Client: The target is an HTH luxR-type domain-containing protein from unclassified Candidatus Gastranaerophilales.

Target sequence: MATKLTKREFDILMRACWSDADTANQLNLAPTTVRNYWVALFRKLQVNNKAMAAIKAMRLGLISIYHFII

Starting nanobody, numbered sequentially along its chain: QVQLVESGGGLVQAGGSLRLACIASGRSSDIVAAAWFRQAPGKEREFVAAIRLIVGRTYYGESVKGRFTISRDNAKNTVYLQMNRLKPEDTAVYFCAADNAYLIDPDNPKDYDFWGQGTQVTVSS

Here is the predicted structure of the unmutated complex.
């Protein structure tokens, strides 16, 4: 049952405003790995893009606007 | 690797108040979700309250909303449940639960990996 976000998924979500390449670089990951984390996040949050993921996560109370990294 | 210990349970008259504490130890710095559940004899475990520790958002079961308050003290790795205007129906074993992942549904007991042993609360009329 995939009703939780992992710590790494949360790290990715915090960088919703960044490109996958910049996210990958800061987190020491491959860009394809970052994309795979977004696929998991989209499935868990039942959304299909980063903007909707950010909004849904804020509405659920998982994150506040101040926790996003800009 | 995380241990949760509840305290503050006991016997109290109807209308009274109790404050439960849940103290986390071990690798507790990774905990991001905490909750209280309760179970009366012969009944299913019932959600009482939850808190998302990072943002501080709280959630309450309908039967306790307005009477109970969940709060945290991050410096002490402690989560509290303030229980006011207690009723005999609140009599139960109260369990602290916690998790190191970000729960989509904070009221689902199956999502919490760490559990205390429980503390008895008895409310007499």
């Amino acid at each position: 049952m995939a009703t939780k976000l992992t710590k790494r998924e949360f790290d990715i979500l915090m960088r919703a405003c960044w490109s996958d390449a910049d996210t990958a670089n800061q987190l020491n990951l491959a860009p394809t790995t970052v994309r795979n984390y977004w696929v998991a996040l989209f499935r868990k949050l039942q959304v299909n893009n980063k903007a909707m993921a950010a909004i849904k996560a804020m509405r659920l109370g998982l994150i506040s606007i101040y926790h996003f990294i800009i | 690797q995380v241990q949760l210990v509840e305290s503050g349970g006991g016997l109290v008259q109807a209308g009274g108040s109790l404050r439960l504490a849940c103290i986390a130890s071990g690798r507790s710095s990774d905990i991001v979700a905490a909750a209280w559940f309760r179970q009366a004899p012969g009944k299913e475990r019932e959600f009482v309250a939850a808190i998302r520790l990072i943002v501080g958002r709280t959630y309450y079961g309908e039967s306790v909303k307005g009477r109970f308050t969940i709060s945290r003290d991050n410096a002490k790795n402690t989560v509290y449940l303030q229980m006011n205007r207690l009723k005999p129906e609140d009599t139960a074993v109260y369990f602290c639960a916690a998790d190191n992942a970000y729960l989509i549904d904070p009221d689902n007991p199956k999502d919490y990996d760490f559990w205390g042993q429980g503390t008895q609360v008895t409310v007499s009329s």

Consultant: All structures and outcomes here are computed predictions, without experimental confirmation.

Client: R57D+I104L in the nanobody: keep or toss, binding-wise?

Consultant: Toss; predicted binding worsens sharply. In the starting binder, Arg57 rests against target Gly61, while Ile104 touches target Thr3 and Lys44 and forms a backbone-to-backbone hydrogen bond with that threonine. The variant cannot be placed reliably, so neither mutation can be singled out. The starting design remains the template, the one each round builds on until another beats it.

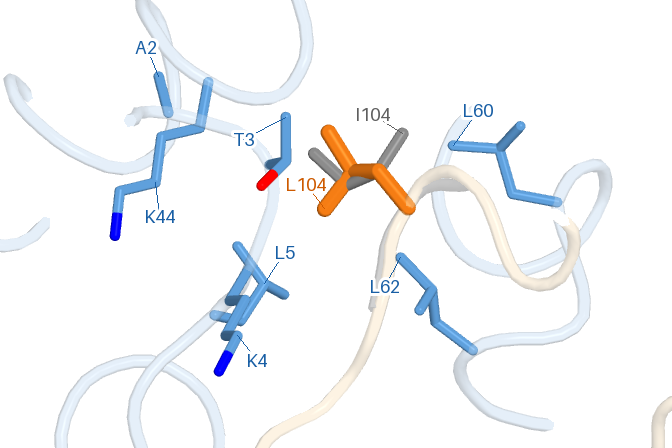
I104L near target Thr3 and Lys44, with the old side chain gray, the new one orange and target residues blue. Here and below, any dashes link polar atoms that lie close in one sampled model; a bond that most other predictions lack is treated as absent in the text.

Client: What's D99A+N100T likely to do to binding?

Consultant: Likely diminish it greatly, according to the prediction. Binder Asp99 forms a salt bridge with target Lys4, whereas binder Asn100 only grazes target Lys7. The variant's placement is uncertain, but alanine cannot pair with lysine's positive charge, which is a plausible cost.

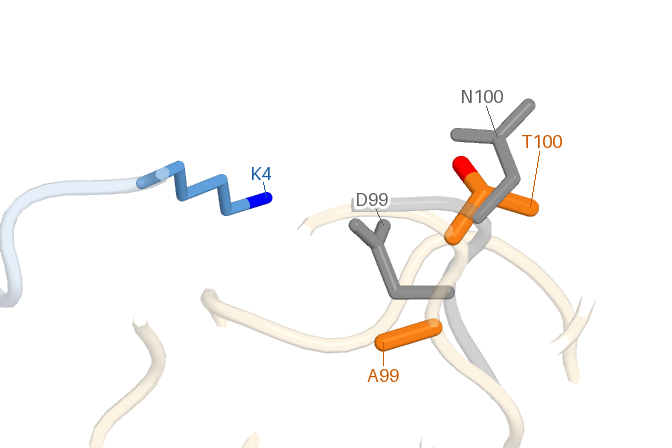
D99A+N100T beside target Lys4.

Client: Compared with the template, does I54S+L103Y improve binding?

Consultant: No, predicted binding declines steeply. Binder Ile54 lies against target His67, and binder Leu103 against target Lys4. Serine offers less nonpolar surface and tyrosine needs more room, though without a dependable model of the complex, these are only possible reasons.

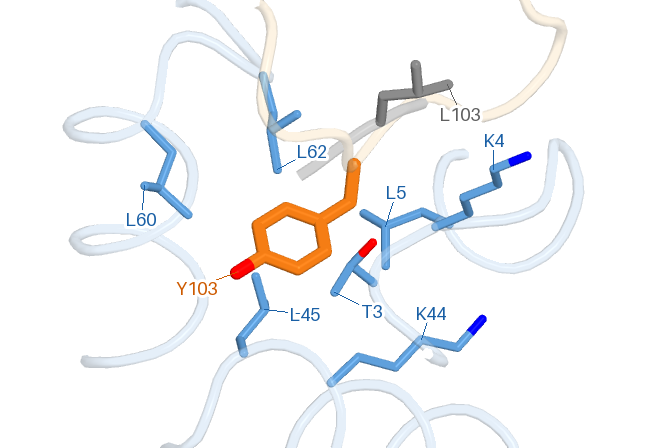
L103Y near target Thr3, Lys4 and Leu5.

Client: A101Y+L103H: keep or toss?

Consultant: Toss; modelled binding is much worse. The binder's Ala101 and Leu103 both nestle against target Lys4. Rings at these positions might crowd the lysine, but no clear docking emerges to confirm that.

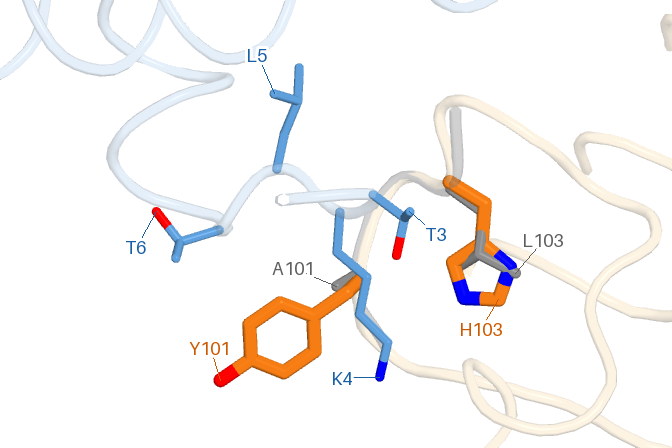
A101Y+L103H alongside target Thr3, Lys4, Leu5 and Thr6.

Client: What's R57Q+D99W likely to do?

Consultant: It is predicted to weaken binding severely. Glutamine shortens and neutralizes the binder side chain next to target Gly61, and tryptophan replaces an acid that pairs with target Lys4. Losing that charge pair may matter, although the new contacts are unresolved.

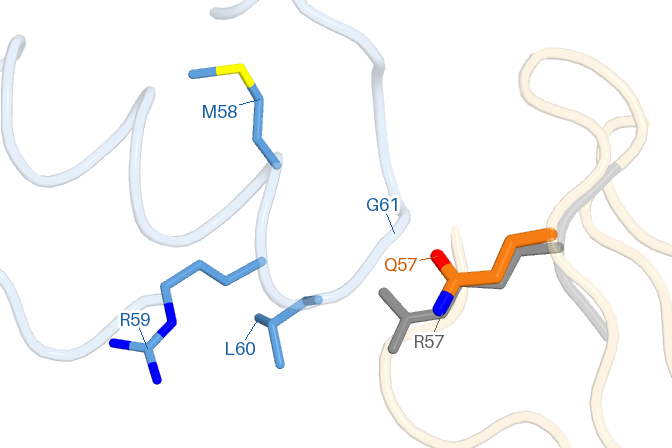
R57Q near target Arg59, Leu60 and Gly61.

Client: Does the D30N+R52Y version bind better than the template?

Consultant: No, it is predicted to bind far worse. Binder Asp30, in CDR1, has a salt bridge and a backbone hydrogen bond with target Lys7. Binder Arg52, in CDR2, hydrogen-bonds to the target's Leu60 backbone and touches its Gly61 and Leu62. Asparagine lacks the charge, and tyrosine may not reproduce arginine's hydrogen bonding, but there is no trustworthy arrangement to inspect.

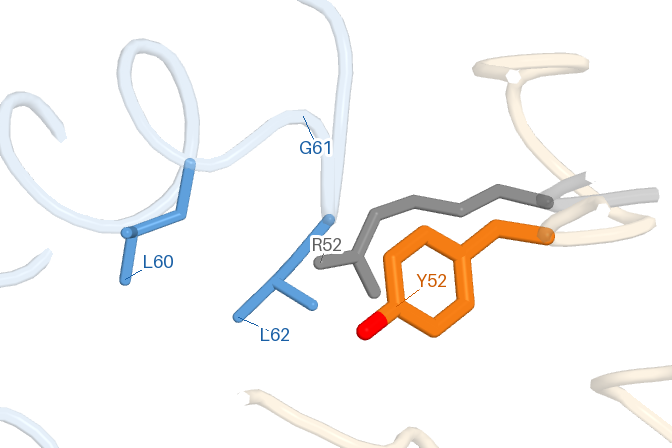
R52Y beside target Leu60, Gly61 and Leu62.

Client: I54F+Y112W: keep or toss?

Consultant: Keep; predicted binding improves. Where binder Ile54 meets target His67, Phe54 reaches target Phe10 as well. An aromatic ring plausibly suits these neighboring target rings. Binder position 112 makes no lasting contact as either tyrosine or tryptophan, though it could contribute indirectly. Both mutations enter the template.

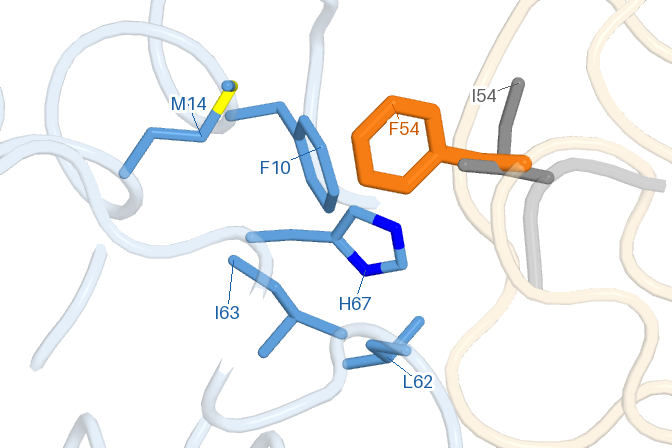
I54F near target Phe10, Ile63 and His67.

Client: What's D30W+R57L likely to do to binding?

Consultant: Likely reduce it substantially, as modelled. Binder Leu57 still touches target Gly61, as arginine does. Binder Trp30, however, gives up the salt bridge and hydrogen bond to target Lys7, and binder Tyr102 loses its contact with that lysine too. This suggests that an acid at position 30 helps hold Lys7 in the interface.

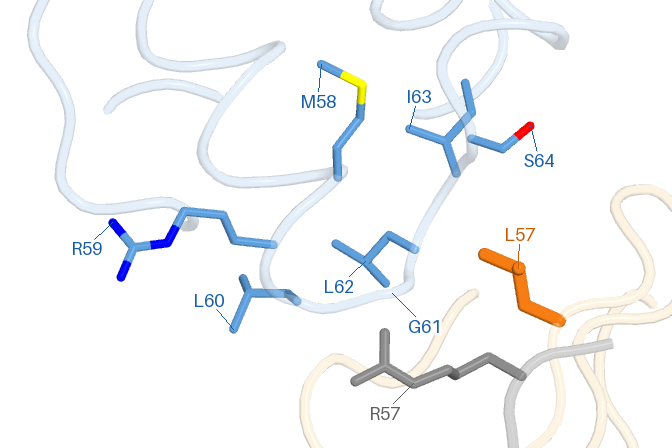
R57L alongside target Leu60, Gly61 and Leu62.

Client: Against the template, is binding improved with L103T+D111E?

Consultant: No, computed binding falls a long way. Binder Thr103 retains leucine's contact with target Lys4. Binder Glu111 keeps the backbone hydrogen bond to that lysine and trades packing against target Thr3 for a hydrogen bond. These contacts don't explain so large a drop.

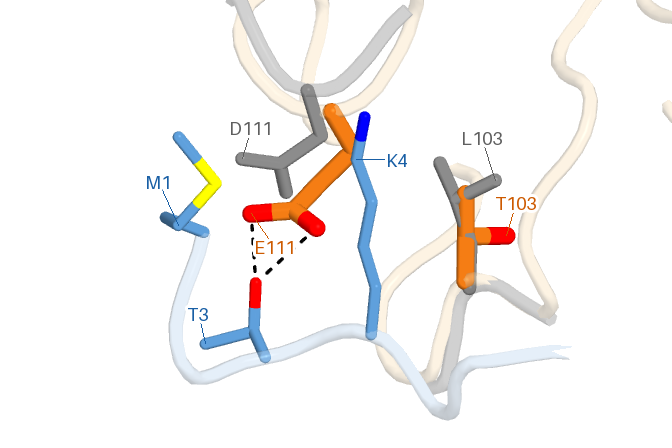
L103T+D111E near target Met1, Thr3 and Lys4.

Client: R57F+D99S: keep or toss, binding-wise?

Consultant: Toss; binding is expected to worsen greatly. Binder Phe57 stays against target Gly61, but binder Ser99 loses the salt bridge to target Lys4 and finds no stable replacement. The bridge from binder Asp30 to target Lys7 also disappears, so poorer charge pairing is a reasonable explanation.

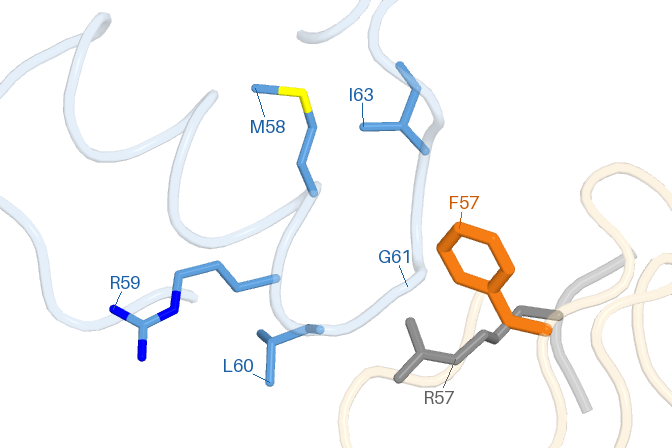
R57F beside target Arg59, Leu60 and Gly61.

Client: What's the likely effect of N100D+L103N?

Consultant: Binding is predicted to be much weaker. In the template, binder Asn100 only brushes target Lys7, while binder Leu103 leans on target Lys4. Polar asparagine may suit the lysine's hydrocarbon stem less well than leucine, but the variant's position is too uncertain to tell.

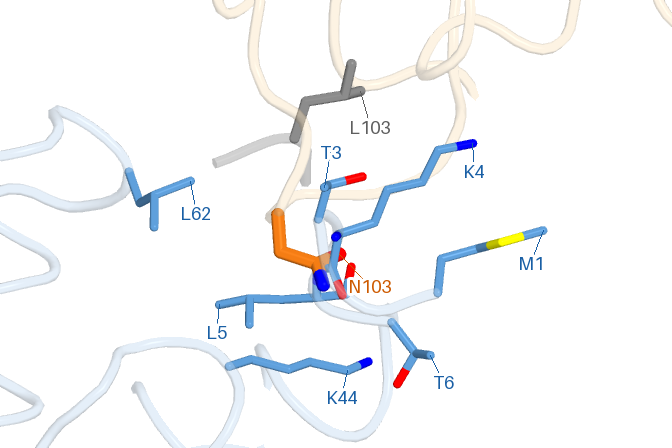
L103N, with the variant laid onto the template's pose, near target Thr3, Lys4 and Leu5.

Client: Does V55I+D99G improve on the template's binding?

Consultant: No, predicted binding drops sharply, and no reliable complex emerges. Binder Val55 touches target Ile63 and His67, where isoleucine would add bulk. Glycine at binder position 99 removes a charge partner for target Lys4 and may also loosen the CDR3 loop.

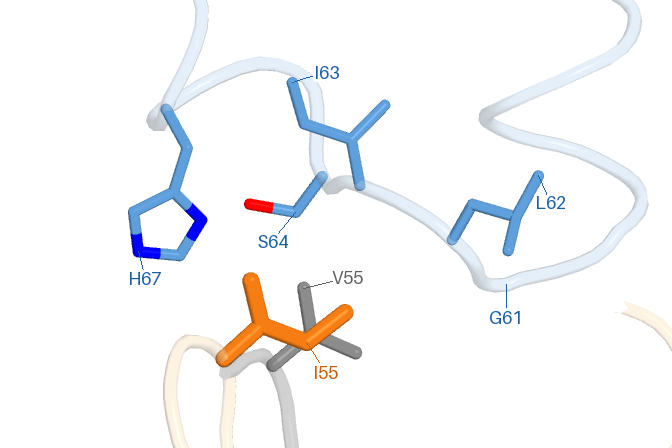
V55I near target Ile63, Ser64 and His67.

Client: R52I+A101Y: keep or toss?

Consultant: Toss; modelled binding is far poorer. Binder Arg52 lies along target Gly61 and Leu62, and binder Ala101 against target Lys4. Isoleucine lacks arginine's reach, and tyrosine's rigid ring may fit badly by the lysine. With the docking unresolved, either could be responsible.

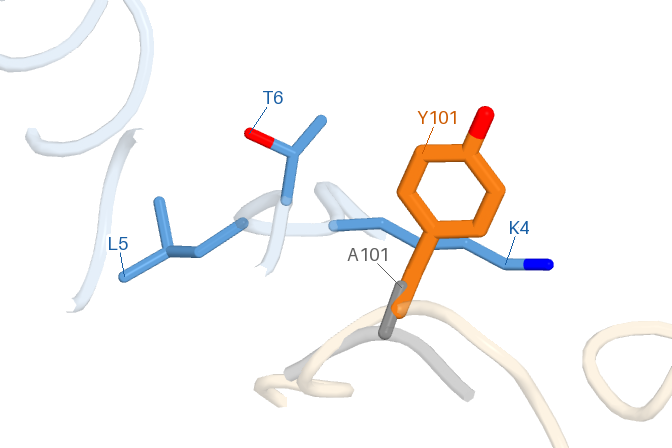
A101Y beside target Lys4, Leu5 and Thr6.

Client: What's D105E+P106V likely to do to binding?

Consultant: They are predicted to enhance it, so both mutations join the template. Binder Asp105 only skims target Thr3, and the binder's Pro106, Glu105 and Val106 make no persistent contact. Elsewhere, binder Arg57 gains a hydrogen bond to the backbone of target Arg59, while binder Val55 leaves target His67. Replacing proline may let CDR3 settle differently, but the local contacts don't explain the gain.

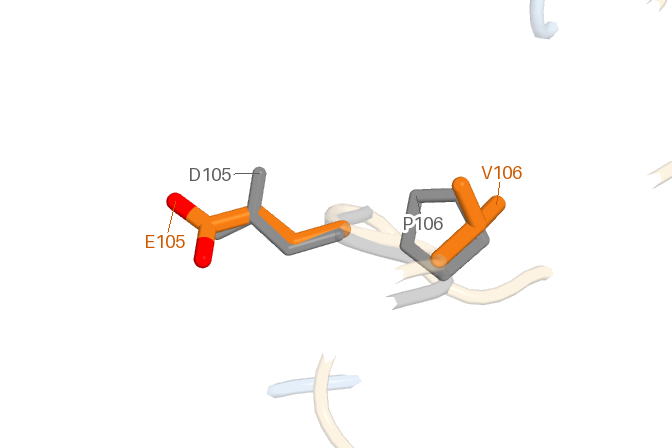
D105E+P106V, with no target residue close enough to be drawn.

Client: Compared with the template, does Y102I+D111V bind better?

Consultant: No, predicted binding declines heavily. Binder Ile102 preserves tyrosine's backbone hydrogen bond with target Leu5 and its contact with target Phe10, but exchanges packing against target Leu5 and Lys7 for target Leu62. Binder Val111 keeps its backbone bond to target Lys4 and touches target Thr3.

Other contacts shift as well. Binder Arg52 moves its hydrogen bond from target Leu60 to Gly61, and binder Val55 regains target His67. Binder Arg57 loses its bond to target Arg59, and binder Asp99 its packing against target Lys4. Tyrosine's broad ring may help seat the whole interface, though removing the charge at 111 could also matter.

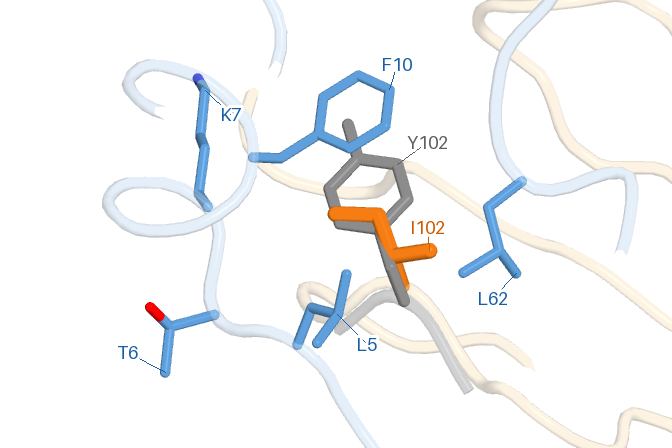
Y102I among target Leu5, Lys7, Phe10 and Leu62.

Client: N100E+A101E: keep or toss?

Consultant: Keep; computed binding improves, and the template takes both mutations. Binder Glu101 retains alanine's contact with target Lys4 and extends to target Thr6. Binder Glu100, like asparagine, hardly reaches target Lys7. The gain comes despite losing the hydrogen bond from binder Arg57 to target Arg59. Flexible, acidic side chains may suit this lysine-bearing stretch, although no new salt bridge appears.

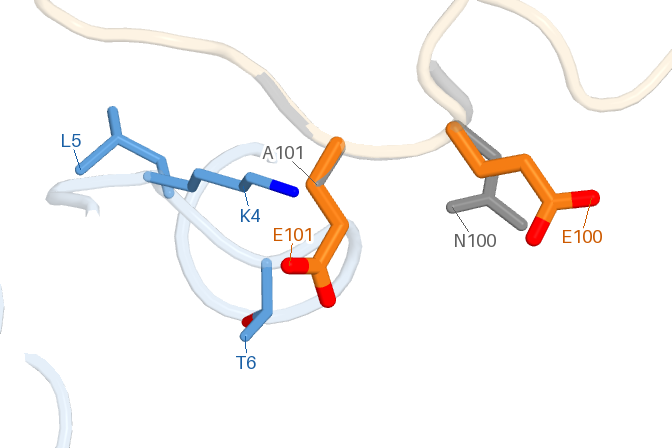
N100E+A101E alongside target Lys4, Leu5 and Thr6.

Client: Which design comes out best overall?

Consultant: The one carrying I54F+N100E+A101E+D105E+P106V+Y112W, which is predicted to bind far better than the starting nanobody.

Its sequence: QVQLVESGGGLVQAGGSLRLACIASGRSSDIVAAAWFRQAPGKEREFVAAIRLFVGRTYYGESVKGRFTISRDNAKNTVYLQMNRLKPEDTAVYFCAADEEYLIEVDNPKDWDFWGQGTQVTVSS

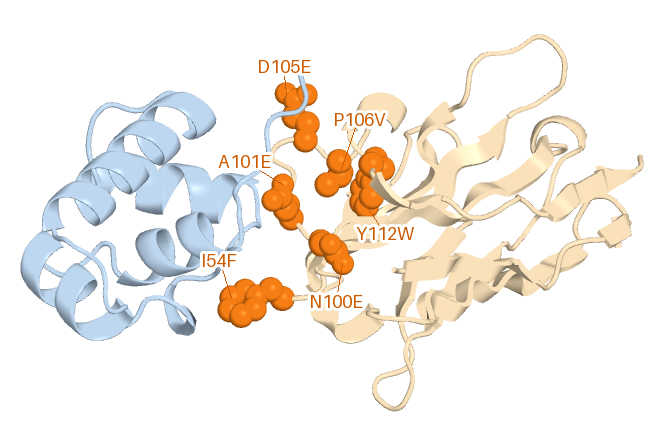
The whole final complex, with the target pale blue, the binder pale orange and side chains that differ from the start as orange spheres.

Client: What does this target want from a binder?

Consultant: The predictions favor acids facing the target's lysines: binder Asp99 and Asp113 for target Lys4, and binder Asp30 for target Lys7, with glutamates nearby at binder positions 100 and 101. They also favor a CDR3 that pairs backbones with the target's N-terminal loop, through binder Tyr102 with target Leu5 and binder Ile104 with target Thr3. Binder Leu103 and the backbone of Asp111 further enclose target Lys4.

Aromatic rings at binder positions 54 and 102 appear to suit target Phe10, with Phe54 also covering target His67. In CDR2, the binder's Arg52 and Tyr59 supply hydrogen bonds to the backbone of target Leu60, while its Val55 and Arg57 rest against target Ile63 and Gly61, respectively.

The predictions disfavor variants that remove the binder's acids at 30 or 99, put tyrosine at 101, or replace Arg52, Arg57, Tyr102, Leu103 or Asp111. Every round pairs its mutations, so these preferences are inferences. Overall, the favored binder preserves the charge pairs and backbone bonds while extending its packing at 54 and 101, with room for change at positions off the contact surface, such as 105, 106 and 112.